A nanobody against an archaeal cytidylate kinase

The starting design is a 115-residue nanobody that lies across a mostly helical face of an archaeal cytidylate kinase, touching it with all three CDRs. Every structure and binding outcome here is predicted, and none is measured.

Target sequence: MLVAISGLPGSGTTTAGRLLADALGWEFQSSGELFRSMADARGVSLAEFGALAENDERIDRELDDRAVTLMRGGGGLVMEGRLAGWMAFRNAFGEARVWLESDAATRARRVADRDGGSASEQQATMAVRETSEAARYLDYYNIDIGSREPYTLLIDSGALAPDAIVARIRGAL

Starting nanobody: QLQLVESGGGLVQAGGSMRLSCAASRNISRSVVGWHRQAPGKQRELVAKIYRDSTDYADSVKGRFTISRDNTKNTVYLQMNSLKVEDTAVYYCAAVAHHDDDVYWGQGTQVTVSS

A model of the two together, with the target as the first chain:
């Protein structure tokens, strides 16, 4: 059984995903954690692995393959990541595929609270990141990240506390 | 550890031209690279970006500014023509590393357009 959770940076996907997995007694996996485990498996630091990935798109494909393998696994899983919903959709997986929406200002404030800097600086940085991701996802996967086609549930994470988000997802299962 | 260094800013009269350079410390051919600007009291805004062969521009600069790159020098350029006083700002280069979410900013270069 699978729930995929996606959203733009600062939408609260990691927090909601961990709480949901805890509430269901399921495993939790993020794309970031998966990337770190690949670095560990190769015996290199995360920074070294990131540099390798900059020059080798086979690492992208390996990350994708590992994510799909975990989604196919059959135990309860909450998968969190920018492309988690799309990968679940394209492979016909997921009891729910959830998109967390939040406006840019709210997301920038959350990121600034977590990582430092002003909300204004974080909003500029996040806009650059999101634009870059949109271009890469279209180029590499033919995915319009702005499309809501893959998702079975859209939740306004700017208006809801994490527990309310979890309750909403559980109610749709 | 991507470092970006902007150069080419300065004082120019309205109607004039100026070329900015953004030199990267390593290969950025797979990165989205953009020029942004911030005028006093305003939020930083995208001016132009380049990814592979695709370019995009803010409406306020279309037809006047051209972004380009030379991957052999790890450098991205912004050619600014028909400059206006409202183009006065600090101009920043930004690049996103291909495999991480980190955005790398340069320190900025001042462009001042006098009437």

Numbering runs sequentially along each chain, not by an antibody scheme. The nanobody's V32, V96, V103 and W105 rest along the target helix between T125 and S132, and its Y51 and R52 meet target D139 farther along. Its R30, H98 and H99 face an acidic stretch of the target carrying E54, E57 and D60.

V103T, in CDR3, underperforms the starting design in silico. The valine lies against target T125, V128 and R129, and threonine replaces one of its methyls with a hydroxyl. That may suit the spot poorly, but the variant cannot be placed reliably, so the explanation is tentative.

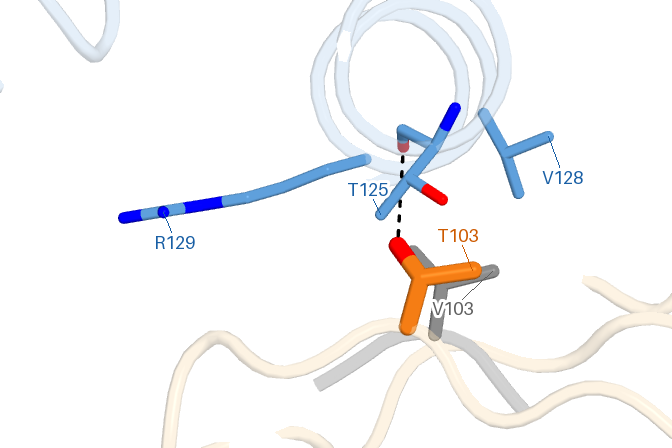
V103T beside target T125, V128 and R129, with the old side chain gray, the new one orange and target residues blue. Each close-up shows one of several predicted models, with close polar atoms joined by dashes; only those that persist from model to model count as bonds in the text.

With R26Y, in CDR1, predicted affinity is essentially unchanged. Arginine only grazes target E54, while tyrosine settles against A51 and E54. The added contact brings no clear benefit, and the starting design remains the incumbent.

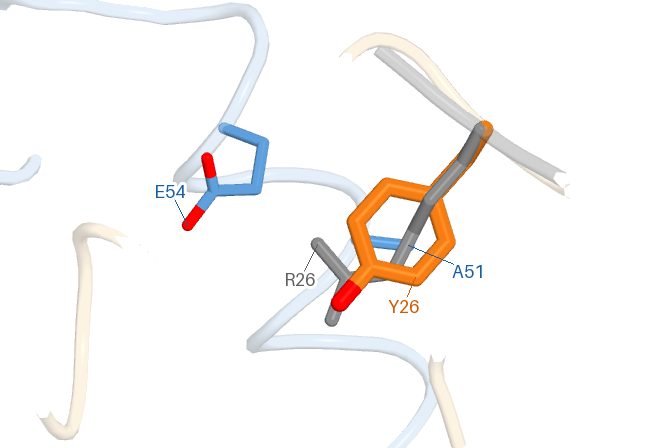
R26Y near target A51 and E54, with the old binder laid onto the new pose.

V32F, also in CDR1, raises predicted affinity and becomes the incumbent. Valine reaches only target S132, whereas the phenyl ring spans V128, T131 and S132. The gain probably comes from covering a full turn of helix with a larger nonpolar surface.

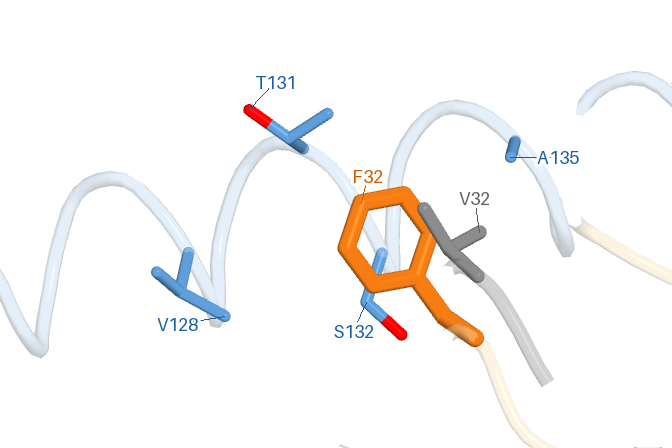
V32F against target V128, T131, S132 and A135.

Predicted affinity falls with Y51R, in CDR2. Tyrosine lies over target A135, R136 and D139 and hydrogen-bonds to D139. Arginine forms a salt bridge with D139 but gives up A135 and brings positive charge beside R136, apparently a poor trade for the ring.

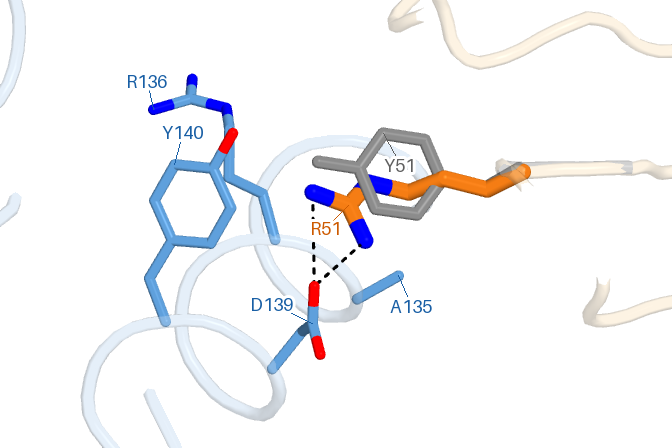
Y51R with target A135, R136, D139 and Y140.

N27T+H98N+D100T outperforms the incumbent in silico, and all three mutations are carried forward. Position 27, in CDR1, stays at the fringe near target N55. In CDR3, N98 keeps a backbone hydrogen bond to target E54 but drops histidine's bonds to D60 and Y140, while the nanobody's R30 gains a salt bridge to D60. Position 100 has no stable contact before or after, though shedding a negative charge near an acidic surface could help. The credit cannot be assigned to any one mutation.

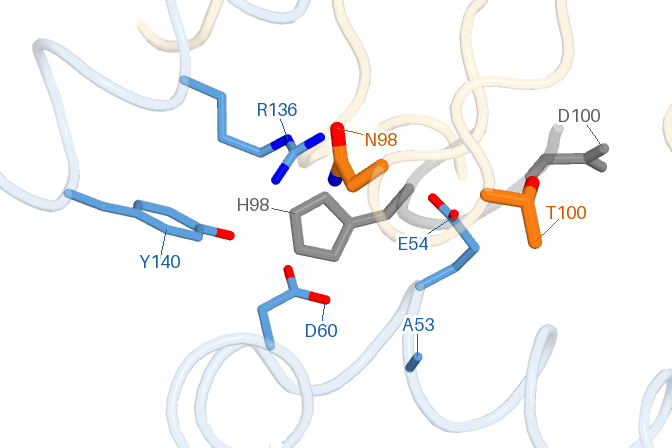
H98N+D100T with target A53, E54, D60, R136 and Y140.

D101G, in CDR3, performs about like the incumbent in silico and is not kept. Aspartate forms a salt bridge with target R136 but also sits near the like-charged E133. Glycine removes both interactions and retains the backbone hydrogen bond to R129, so the effects may cancel.

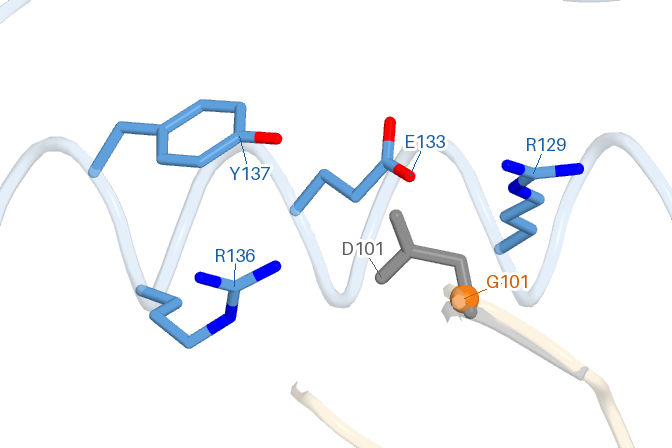
D101G among target R129, E133, R136 and Y137.

N98E lowers predicted affinity. Glutamate gains a hydrogen bond to target Y140, but the backbone bond to E54 goes, as does the salt bridge from nanobody R30 to target D60. Another carboxylate is probably unwelcome in this acidic neighbourhood.

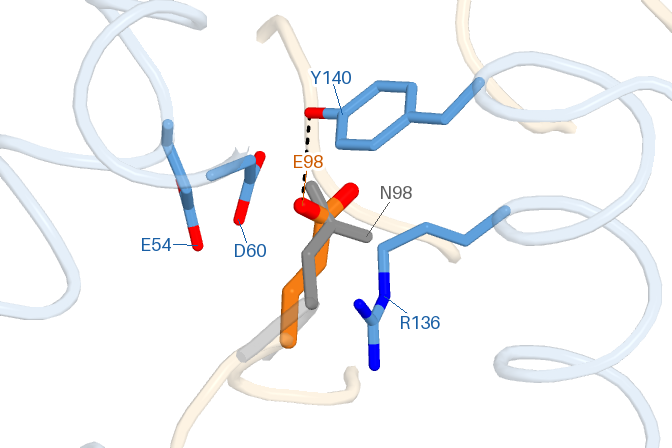
N98E with target E54, D60, R136 and Y140.

The variant Y51S+A97Y+N98K underperforms in silico. In CDR3, Y97 adds packing against target G50, A51 and E54, and K98 pairs with D60. Serine at 51, however, surrenders the tyrosine's hold on target A135, R136 and D139. That loss plausibly outweighs the gains, although the mutations are not separated here.

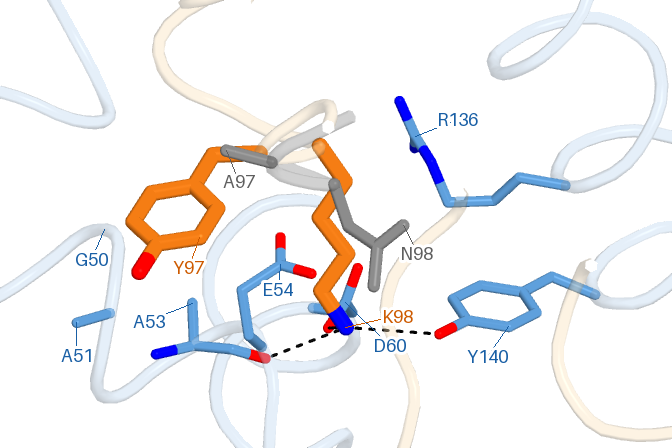
A97Y+N98K near target G50, A51, E54, D60 and R136.

Predicted affinity holds about level with V96G, in CDR3, and the incumbent stands. Valine's packing against target S132 dwindles to a glancing touch. Nanobody R30 also loses its bonds to the target backbone, while nanobody D101 gains a salt bridge to target R129. The valine seems dispensable, or its loss is compensated.

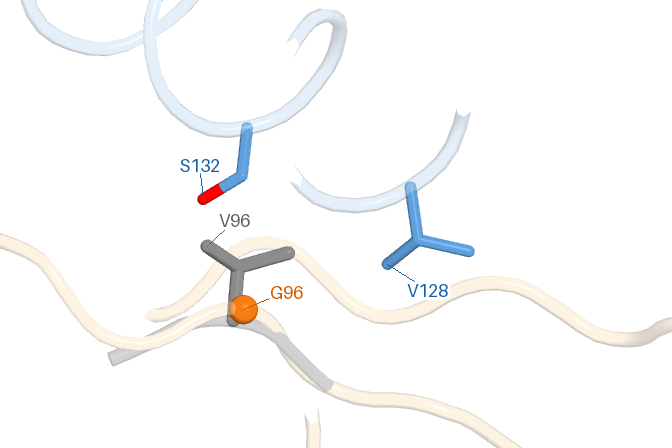
V96G beside target V128 and S132.

With F32S, predicted affinity falls sharply. Serine retains target S132 but cannot reach V128 or T131. Phenylalanine has now beaten two smaller residues, which supports the idea that broad nonpolar coverage matters here.

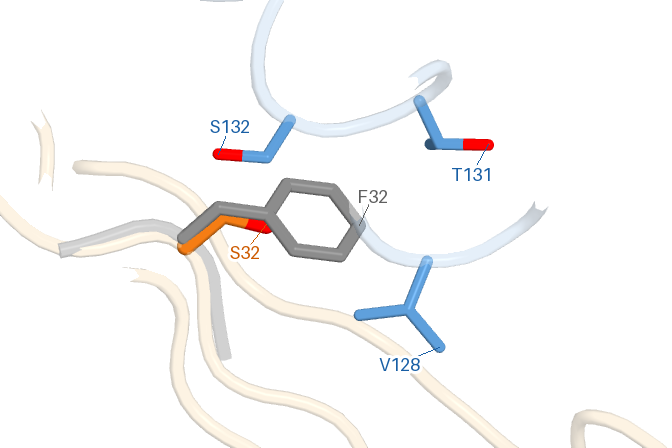
F32S against target V128, T131 and S132.

R30Y+R52H+H99W underperforms by a wide margin in silico. The two arginines supply salt bridges to target E57, D60 and D139, and their replacements hardly meet the target. W99 lies against target F35, A53 and L63. Lost charge pairing is the likeliest cause, but the bulky tryptophan could contribute.

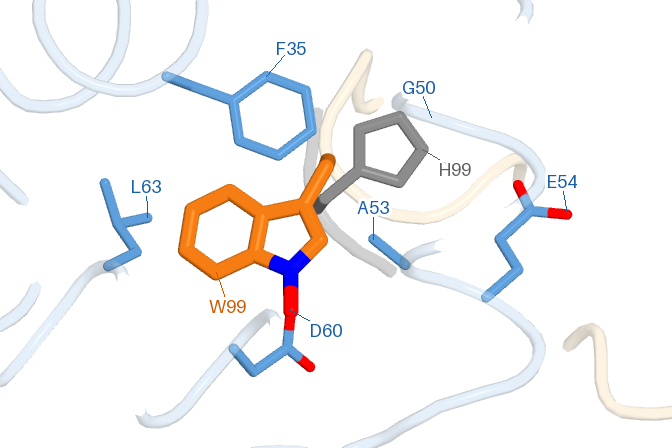
H99W with target F35, A53, E54 and L63.

H99M, in CDR3, makes no appreciable difference to predicted affinity and is set aside. Histidine touches target F35, G50, A53 and E54, hydrogen-bonding to the last, while methionine contacts F35, A53, D60 and L63. It looks like an even exchange of a polar bond for hydrophobic contact.

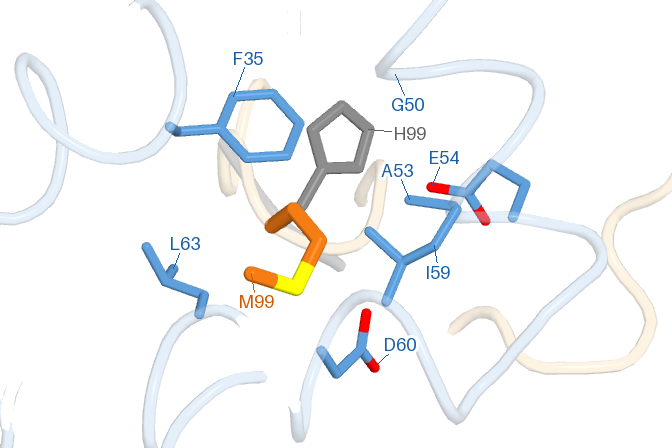
H99M near target F35, A53, E54, D60 and L63.

A large fall in predicted affinity follows R26K+R52Y+H99Y. Position 26 loses an already marginal contact, and Y99 covers much the same surface as histidine. Y52 forfeits the salt bridges to target E57 and D139, and nanobody R30 parts from target D60. Position 52 is again a suspect, though not isolated.

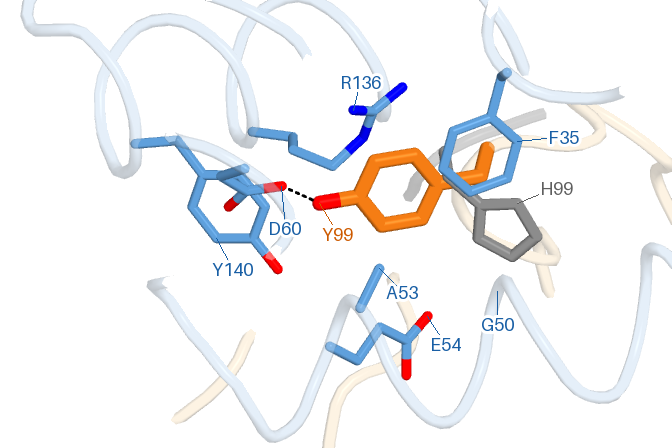
H99Y with target F35, G50, A53, E54 and D60.

R30H+R52P+V103T heavily underperforms the incumbent in silico. It removes both arginines that face the target's acids and repeats a mutation that was unfavorable alone. No trustworthy pose emerges, so the new contacts are unknown.

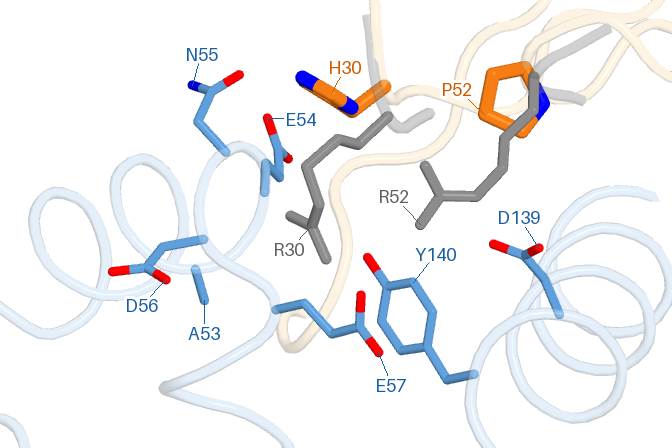
R30H+R52P near target A53, E54, E57, D139 and Y140.

R52Q alone lowers predicted affinity. Glutamine still hydrogen-bonds to target D139 but cannot replace the salt bridges to D139 and E57, and nanobody R30 switches its pairing from target D60 to E57. This suggests that the charge at 52 matters, both directly and in keeping R30 positioned.

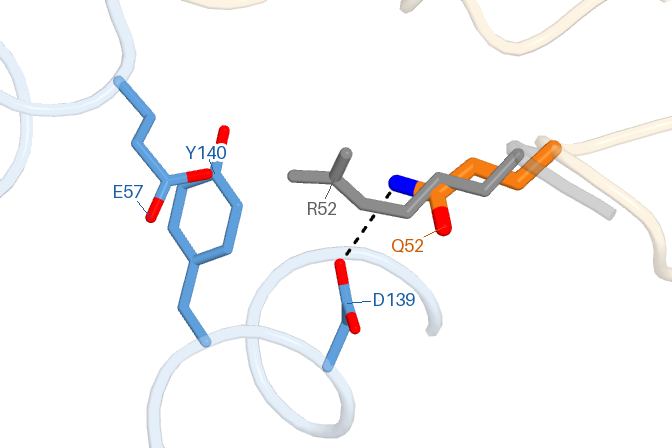
R52Q with target E57, D139 and Y140.

Predicted affinity rises with H99P, which becomes the incumbent. Proline gives up histidine's hydrogen bond to target E54 and nestles against F35, D60 and L63. Methionine reaches those residues without benefit, so contacts alone do not explain the gain. Proline may hold CDR3 in a suitable shape.

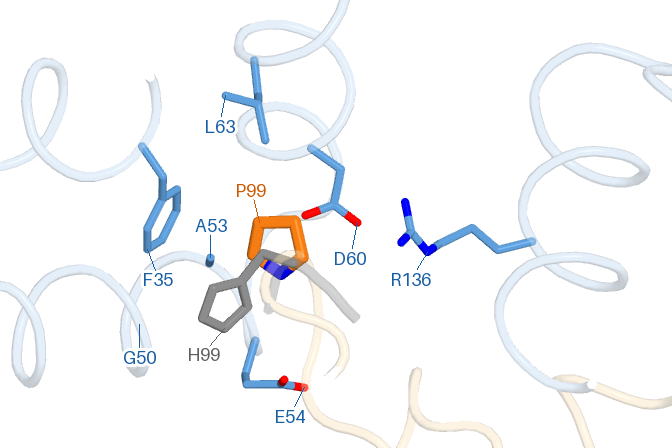
H99P near target F35, E54, D60 and L63.

The best design overall carries N27T+V32F+H98N+H99P+D100T. It far outperforms the start in silico, and its interface is predicted with confidence.

Final nanobody: QLQLVESGGGLVQAGGSMRLSCAASRTISRSFVGWHRQAPGKQRELVAKIYRDSTDYADSVKGRFTISRDNTKNTVYLQMNSLKVEDTAVYYCAAVANPTDDVYWGQGTQVTVSS

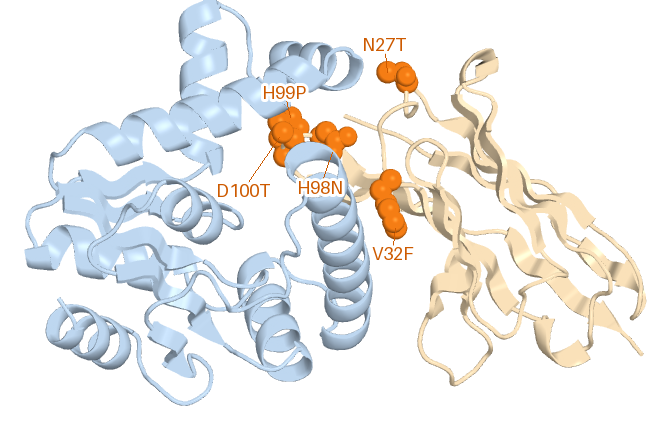
The final complex, with the target pale blue, the nanobody pale orange and side chains that differ from the start as orange spheres.

For this target, the predictions favor aromatic and nonpolar coverage of one helix, combined with positive charge toward the nearby acids. On the nanobody, that means phenylalanine at 32 over target V128, T131 and S132, tyrosine at 51 over A135, R136 and D139, and, less certainly, valine at 103. Arginine is favored at 52 for target E57 and D139, and probably at 30 for D60, although R30 is never mutated alone. In CDR3, a neutral asparagine suits 98, and proline at 99 does best beside target F35 and L63. The changes tried singly at 26, 96 and 101 matter little. The things to avoid are a small side chain at 32, losing the ring at 51, neutralizing the arginines at 30 and 52, and putting an acid at 98.